Refining an antibody Fv against a Nocardia DUF1801 protein

The target was a DUF1801 domain-containing protein from Nocardia cyriacigeorgica. Its site spanned several strands and their neighbouring loops, mixing aromatic side chains with lysines and exposed backbone.

Target sequence: MTAKPTTVDTYIAGFPDDVRPVLNGLRATIRATLPDAEETIRYDIPTYRLHDHNVVHFAGWKHHISLYPVPEGDAELTRALARYQTGKGTLKFPLGEPIPEELIIRIVTLLAER

Starting antibody Fv: VH: QVQLQQSRAELARPGASVKMSCKASGYIFGMDEVQWVKQRPGQALEWIGYIHTVFGQSKNNQKFKDKATLTADKSSSTAYMQLSSLTSDDSAVYYCAREPDEDSYWGQGTTLTVSS VL: DIVLTQSPAILSVTPGDSVSLSCRASQSVSDWLHWYQQRSHESPRLLITYASDLESGIPSRFSGNGSGTDFTLNINSVETEDFGMYFCQQSYGLPLTFGGGTKLEIK

Folding the sequences together gives this model.
Amino acid sequence: MTAKPTTVDTYIAGFPDDVRPVLNGLRATIRATLPDAEETIRYDIPTYRLHDHNVVHFAGWKHHISLYPVPEGDAELTRALARYQTGKGTLKFPLGEPIPEELIIRIVTLLAER
Amino acid sequence: QVQLQQSRAELARPGASVKMSCKASGYIFGMDEVQWVKQRPGQALEWIGYIHTVFGQSKNNQKFKDKATLTADKSSSTAYMQLSSLTSDDSAVYYCAREPDEDSYWGQGTTLTVSS
Amino acid sequence: DIVLTQSPAILSVTPGDSVSLSCRASQSVSDWLHWYQQRSHESPRLLITYASDLESGIPSRFSGNGSGTDFTLNINSVETEDFGMYFCQQSYGLPLTFGGGTKLEIK
């Protein structure tokens, strides 16, 4: 039986050396965007909470990272998210491409306002 | 071990609706997505859509927008697909599967026969 | 929609032969291309994820390569259990799409 992570530190430590820096970068971007959020683990993945509500989750995979949930927004946002959206509640960002930090900040900001 | 167990074969009349199930055993639904796929005899696989099992959000292939409705129940580790307004073109085997990541699993399939 | 074109449609071989199956995408899918095997009367089985990653429990005689639009599944020294259909699938864009398949059959 594999131990489940209880902190984001232990979660990220379980990833290969080539994935870990990307996850740490994403973590840093989210923390900078939501400095007052509680960082915890829910559903076995990193989770950021404000005012007793889950705001955003992320997860690492072999070939991508994912961000949950997909924010609602105008047509411009919808077009910006389209290539990363493979499900109604999931955004997937390939590890073979730069992670779009500006878009991540926008996503996280919108999810926090809800 | 880990399995996706699908509901039994269905026989239906044109115009009816059916609801199929896909139950996970050997693991509990997590942050993964369950996809649904159609295969008519001797034909290629056709993606219907998928559902995020925790958030209950779904996305259908536009082709199936008015045909298929996807839901999930996390407490029972079961995903569902309802097919409505059945026609003979809906006669096929329907599979559920986990997203193609680590440890992908496919159900055994549910055969639907629509006969007039 | 991203169209995946597989060739050949049918490949007839003798056990022990080595073969390559092609999948071409109508636009780049990066390395988000997956390969499935389907034996007669069975569910699809995932062989390769992300162009080249061999799934757990799949024999090492299977390998994949490619990126962008051109992808190849290789089977070194075909065994009798390898006969059946092979499909590629992309997960880069919605709707998710499958290729039409290559039937691997005994000569």

Every structure and effect described here was computed, and none has been confirmed by experiment. Binder residues carry H: or L: for the heavy or light chain, target residues have no prefix, and numbering runs sequentially along each chain.

In the starting model, the heavy chain lay against Y43, I45, H57 and Y68 and along the T86 to T90 loop, while H:E99 formed a salt bridge with K92. The light chain reached H63, H64 and R83.

The first variant combined H:Y50→D, H:F55→Y, L:S30→N and L:Y92→F. H:Y50 had rested on T86 and G87, hydrogen bonding to the G87 backbone, and H:F55 had lain against H57 and Y68. L:Y92 had bonded to R83, while L:S30 had no regular partner. The set was predicted to be advantageous and became the working design. H:Y55 packed against H57 and P69 and gained a hydrogen bond to H57, while H:E33 and H:Q57 found the backbones of T90 and V70. The other new residues made little or no contact, so the added hydrogen bonds may explain the gain, though no replacement was isolated.

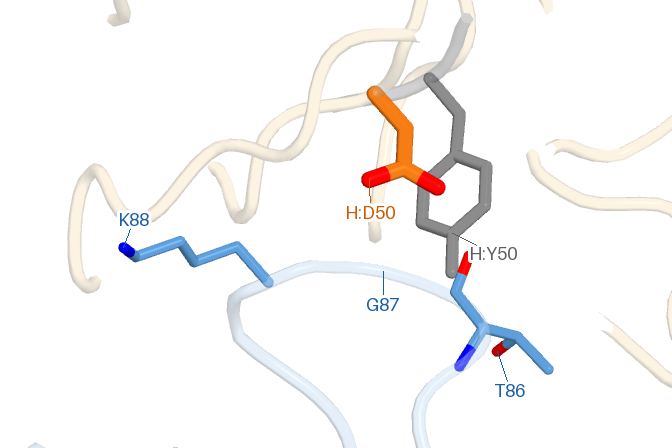
H:Y50→D beside T86, G87 and K88, with the old side chain gray, the new one orange and target residues blue. These views use one predicted model apiece and draw its polar contacts as dashes; the description keeps to bonds found in a majority of the models.

Next came H:G30→P in CDR-H1, where glycine had grazed Y43, and L:P95→D in CDR-L3, at a position without lasting contact. This variant was predicted to bind more tightly, and both replacements were kept. H:P30 settled against Y43, H:Y27 bonded to D44, and H:F29 met I45 and W61, although a few packing contacts elsewhere lapsed. Proline may have steadied CDR-H1 in a useful shape, but an indirect contribution from L:D95 could not be excluded.

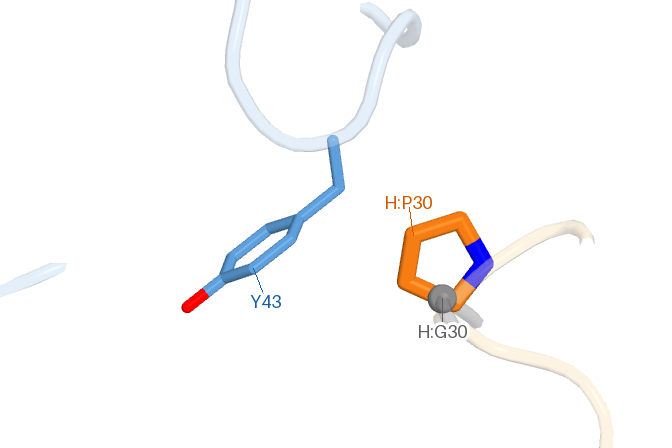
H:G30→P next to Y43.

H:V54→I enlarged a CDR-H2 side chain that already leaned on Y43. It was superior by the score and was carried forward. Isoleucine stayed on the ring, perhaps covering it more fully with its extra carbon. Elsewhere, L:G93 gained a backbone hydrogen bond with Q85, and L:D53 lost a salt bridge to K62.

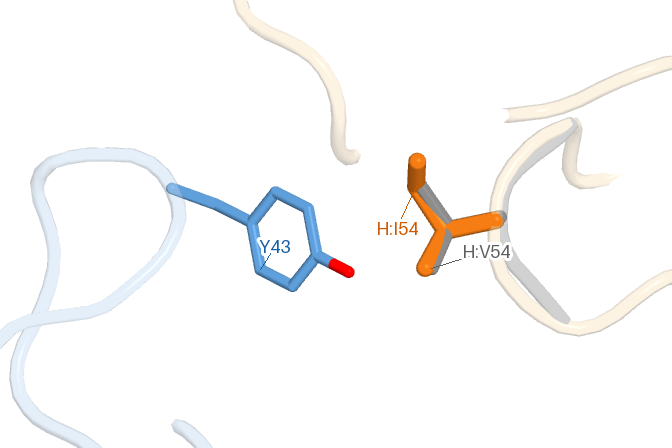
H:V54→I alongside Y43.

In CDR-L2, L:D53→E lengthened an acid that had touched and hydrogen bonded to H63. The replacement was expected to reduce affinity, so aspartate stayed. Glutamate retained the H63 contacts and added a salt bridge to K62, which left the decline unexplained by the contacts.

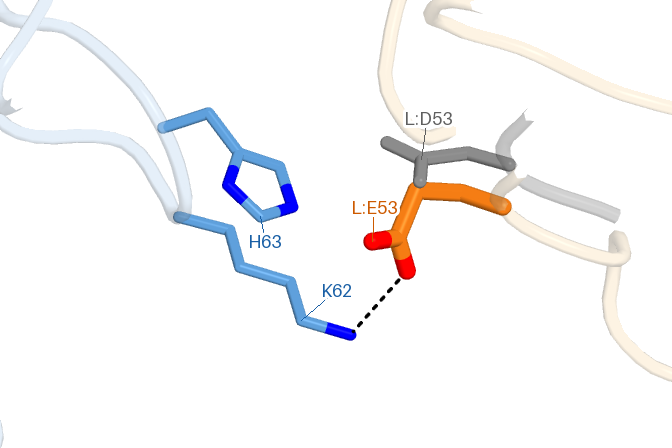
L:D53→E with K62 and H63.

Another variant carried H:Y27→W, H:P30→M, L:Y50→S and L:L96→M. H:Y27 had bonded to D44, H:P30 had covered Y43, L:Y50 had engaged H64 and K92, and L:L96 had skimmed T86 and G87. The combination was predicted to be severely damaging and was dropped. Tryptophan lay against K4 and D44 without the hydrogen bond, and the other three made no stable contact. Losing support in both chains probably mattered, though the costs could not be separated.

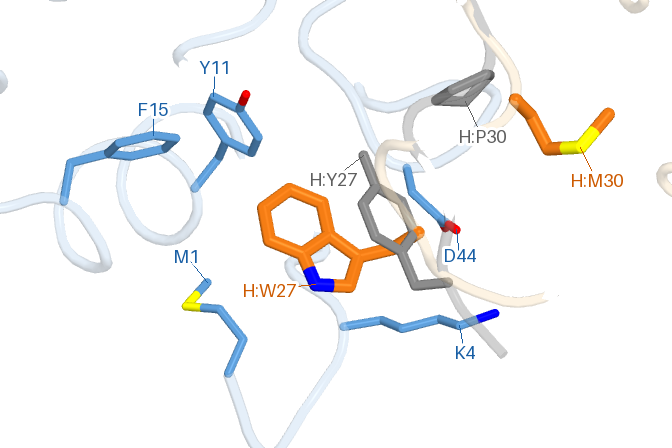
H:Y27→W and H:P30→M near target residues including K4 and D44, with the old binder superposed on the new pose.

H:P30→I was paired with L:G93→P. The original proline had sat on Y43, and the glycine had made backbone hydrogen bonds with Q85 and G87. The pair was far inferior by the score. Both new residues only brushed the target, and H:Y27 let go of D44. Proline lacks an amide hydrogen and restricts the backbone, so it plausibly disrupted the CDR-L3 pairing, but the loosened CDR-H1 could also have contributed.

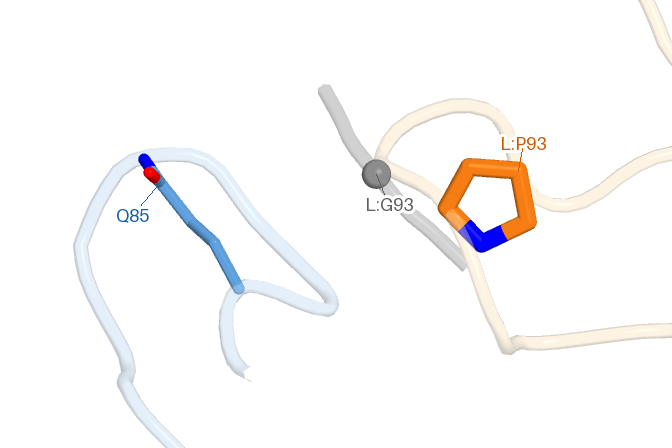
L:G93→P beside Q85.

Two CDR-H2 neighbours changed together in H:I54→L and H:Y55→W. Isoleucine had contacted Y43, while tyrosine had packed against H57 and P69 and bonded to H57. The variant was predicted to bind much more weakly. Leucine still reached Y43, but tryptophan kept only P69, and H:E33 lost contacts with G87 and G89. The larger ring, lacking a hydroxyl, may have fitted poorly beside H57, although leucine's share was unknown.

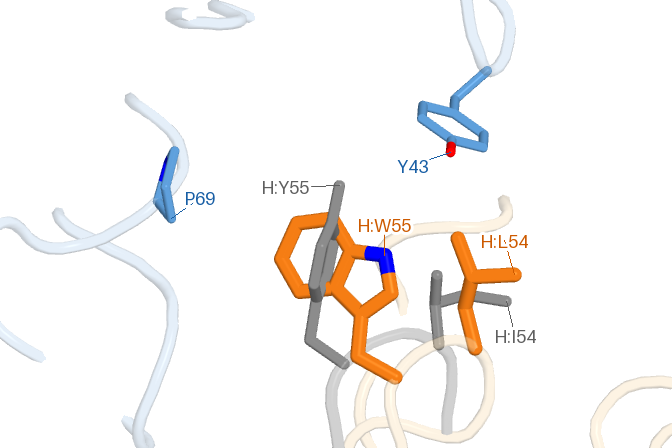
H:Y55→W and H:I54→L with Y43 and P69, the old binder overlaid on the new pose.

H:Y27→T, H:E33→Q, H:D101→N and L:Y50→F followed. H:Y27 had held D44, and H:E33 had gripped G87, G89 and T90. H:D101 had bonded to H64 and paired with the charge of K92, and L:Y50 had contacted the same two residues. The set was expected to reduce affinity sharply. H:Q33 still bonded extensively to the loop, but H:N101 offered K92 only a neutral hydrogen bond, L:F50 offered it none, and H:T27 missed D44. Weaker coordination of K92 was one plausible cause among several.

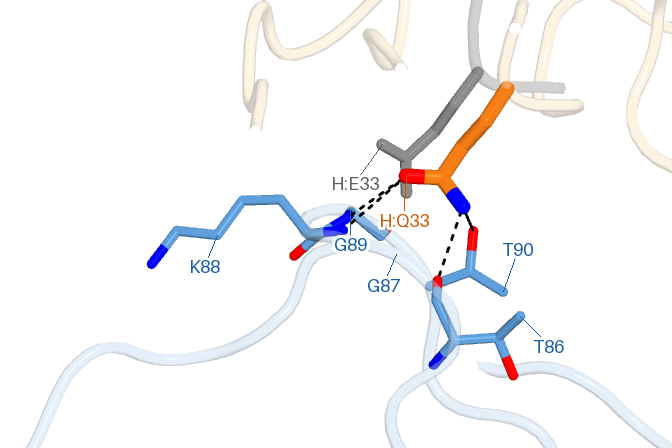
H:E33→Q against T86, G87, K88, G89 and T90.

L:A51→S added a hydroxyl at a CDR-L2 position with no persistent target contact. It was predicted to be tolerated, with essentially no change, and the working design kept alanine. Serine also stayed clear of the target, which probably explained the indifference.

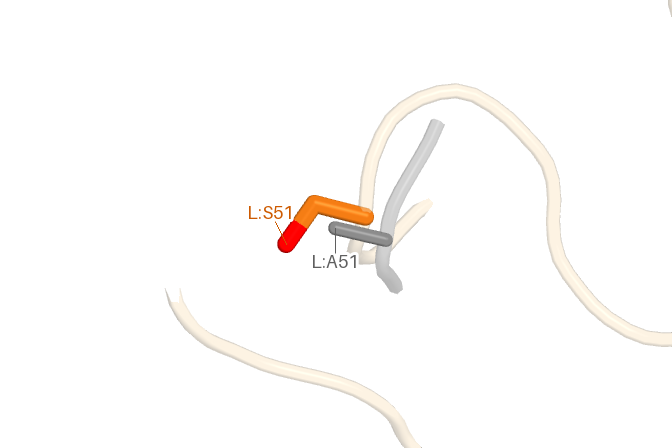
L:A51→S, with no target residue near enough to draw.

H:D32→Q and H:S58→R altered residues that had only glanced off W61 and K88, respectively. Together they were expected to enhance affinity, and both entered the working design. Glutamine had no settled partner and arginine remained marginal to K88, while H:Y27 lost its packing against D44 but kept the hydrogen bond. The contacts did not account for the gain, which may have involved loop shape or overall charge.

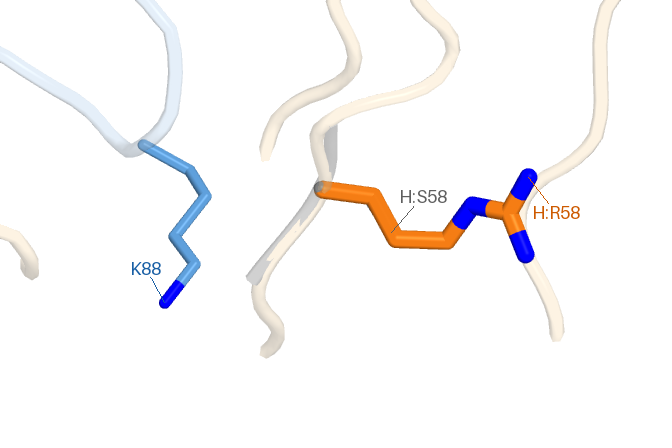
H:S58→R near K88.

The next variant joined H:Y27→I, H:D50→G, L:D53→N and L:F92→K. Beforehand, H:Y27 had bonded to D44 and L:D53 to H63, H:D50 had grazed G87 and K88, and L:F92 had rested on R83. It was inferior by the score and was set aside. L:N53 preserved the H63 bond, but neither new heavy-chain residue engaged the target, and L:K92 merely brushed A82, R83 and Q85. Losing the D44 bond and putting a positive charge near R83 were both possible costs.

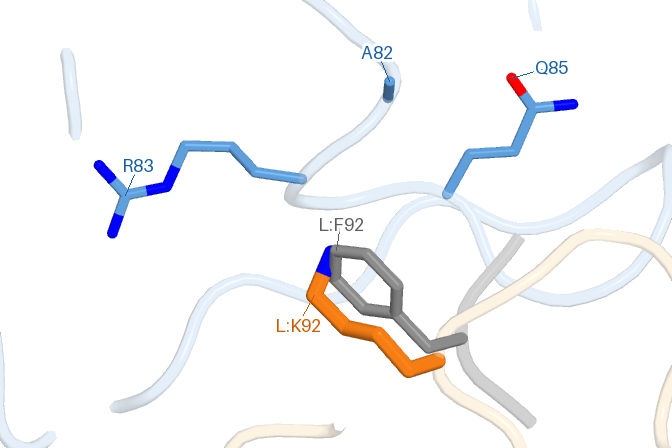
L:F92→K by A82, R83 and Q85.

H:D101→Y and L:L94→H changed the third CDR of each chain. Aspartate had touched W61, bonded to H64 and formed a salt bridge with K92, while leucine had lain against Q85. This pair was predicted to be highly damaging. Tyrosine packed against W61 and H64 but made neither polar interaction, and histidine scarcely reached T86. Aromatic packing seemed a poor substitute for the acid, although the light-chain replacement may have added to the loss.

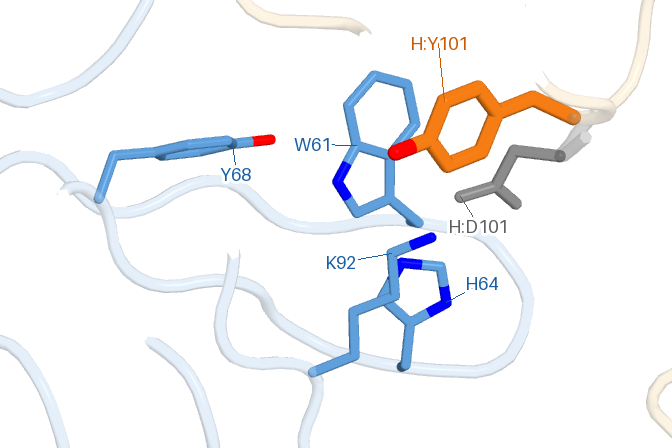
H:D101→Y among W61, H64, Y68 and K92.

H:E102→D was tried with L:D53→H. The CDR-H3 glutamate had lain along W61 and K62, bonding to the K62 backbone, and L:D53 had bonded to H63. Much weaker binding was predicted. H:D102 kept the same contacts, whereas L:H53 touched H63 without a hydrogen bond. The bonds from L:Y50 to K92 and L:S91 to T86 also vanished, suggesting a wider shift that either replacement could have caused.

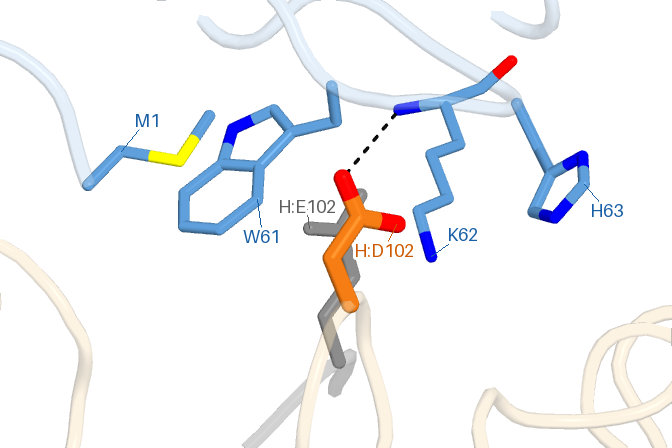
H:E102→D with M1, W61, K62 and H63.

H:R58→K and H:D101→E each conserved a charge, the first at the fringe of K88 and the second amid W61, H64 and K92. The variant was about level by the score and was not adopted. Lysine remained peripheral, and glutamate reproduced all of aspartate's interactions. At H:101, negative charge appeared to matter more than exact length.

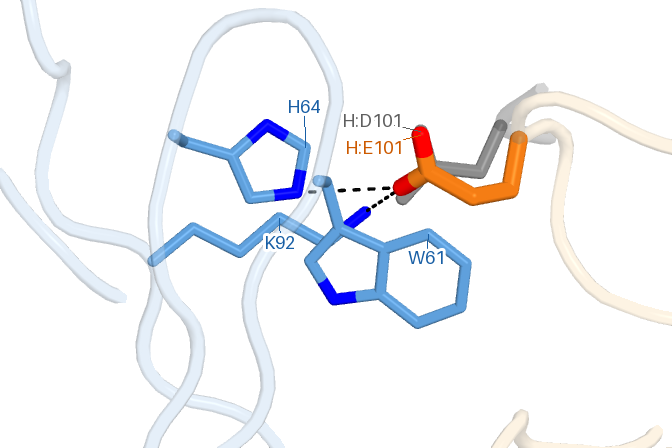
H:D101→E beside W61, H64 and K92.

Then came H:Y27→M, H:E102→P, L:Y50→K and L:S91→A. The original residues had made hydrogen bonds to D44, the K62 backbone, K92 and T86, respectively. The set was expected to reduce affinity greatly. The model could not place this binder reliably, so no new contacts could be read. Proline in CDR-H3 and a lysine near K92 were chemically plausible liabilities, but remained conjecture.

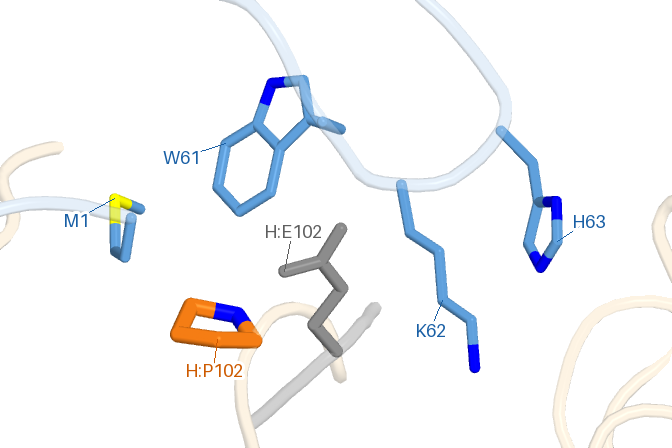
H:E102→P near M1, W61, K62 and H63, with the variant superposed on the earlier design's pose.

H:Y27→W and H:D50→E enlarged the tyrosine bonded to D44 and the aspartate skirting G87 and K88. The result was markedly inferior by the score. Glutamate gained a bond to the K88 backbone, but tryptophan again met D44 without one, and L:Y50 lost both H64 and K92. The added bulk may have shifted the binder at the light chain's expense.

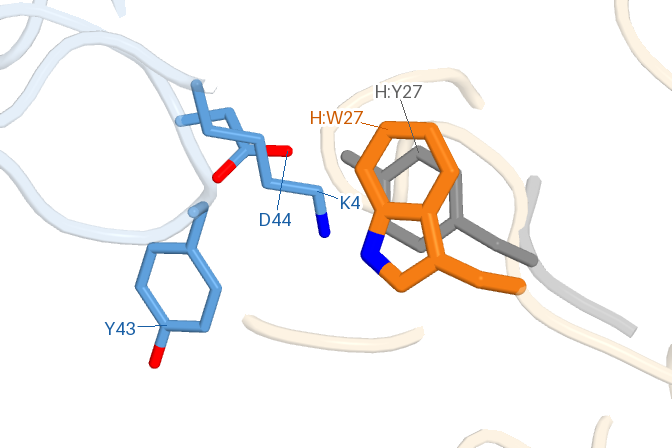
H:Y27→W near K4, Y43 and D44.

H:E102→D was also made alone, shortening the side chain that had contacted W61 and K62. It was predicted to be strongly damaging. Aspartate kept only W61, and L:G93 lost its bond with Q85. Since aspartate had reached K62 in the earlier paired variant, which also fared badly, the shorter acid perhaps could hold that contact only at a cost elsewhere.

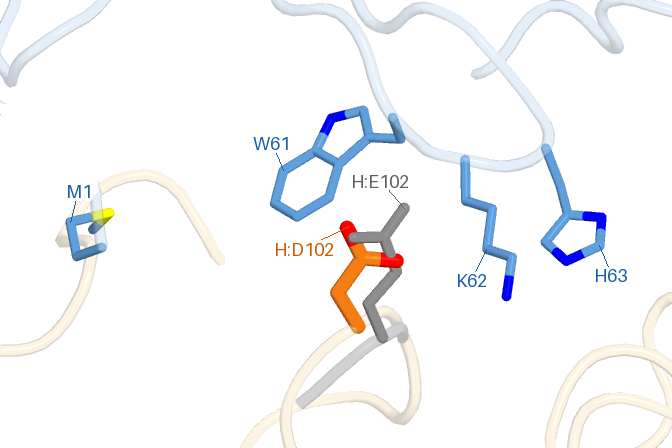
The single replacement H:E102→D beside M1, W61, K62 and H63.

H:Y27→N and H:D101→K replaced the partner of D44 and the acid linking H64 and K92. This variant was predicted to bind far more weakly. Asparagine made no lasting contact, lysine retained only W61, and L:Y50 lost its K92 bond. Repulsion from K92 would fit the other results at H:101, although every variant that removed this acid also carried another replacement.

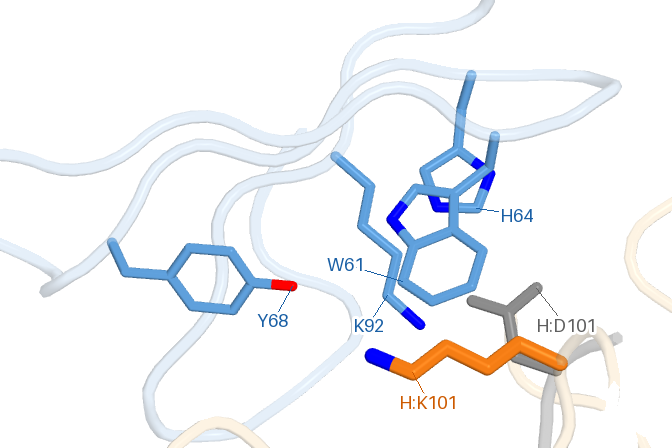
H:D101→K among W61, H64, Y68 and K92.

The best design overall was the working design carrying H:G30→P, H:D32→Q, H:Y50→D, H:V54→I, H:F55→Y, H:S58→R, L:S30→N, L:Y92→F and L:P95→D. It was far superior to the start by the score, and its interface was predicted with confidence.

Final sequence: VH: QVQLQQSRAELARPGASVKMSCKASGYIFPMQEVQWVKQRPGQALEWIGDIHTIYGQRKNNQKFKDKATLTADKSSSTAYMQLSSLTSDDSAVYYCAREPDEDSYWGQGTTLTVSS VL: DIVLTQSPAILSVTPGDSVSLSCRASQSVNDWLHWYQQRSHESPRLLITYASDLESGIPSRFSGNGSGTDFTLNINSVETEDFGMYFCQQSFGLDLTFGGGTKLEIK

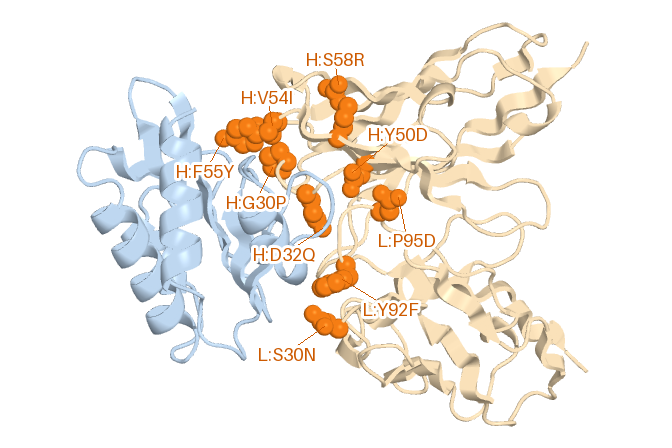
The final complex, with the target pale blue, the binder pale orange and side chains that differ from the start as orange spheres.

Taken together, the predictions favored a binder that met K92 with acids at H:99 and H:101 and a tyrosine at L:50. Either aspartate or glutamate served at H:101, whereas H:102 needed the longer glutamate beside W61 and K62. On the aromatic patch, they favored proline at H:30 and isoleucine at H:54 against Y43, supported by H:F29 and H:M31, with tyrosines at H:55 and H:27 bonding to H57 and D44. The Q85 to T90 loop was held by hydrogen bonds from H:E33 and the backbones of L:S91 and L:G93, with L:W32 and L:F92 adding aromatic packing nearby.

The clearest things to avoid, each tested alone, were shortening H:E102 and lengthening L:D53. Combined variants also argued against removing the acid at H:101, replacing H:Y27 or L:Y50, and placing tryptophan at H:55 or proline at L:93. In these predictions, neither a conserved charge nor an extra salt bridge was enough to make a replacement safe.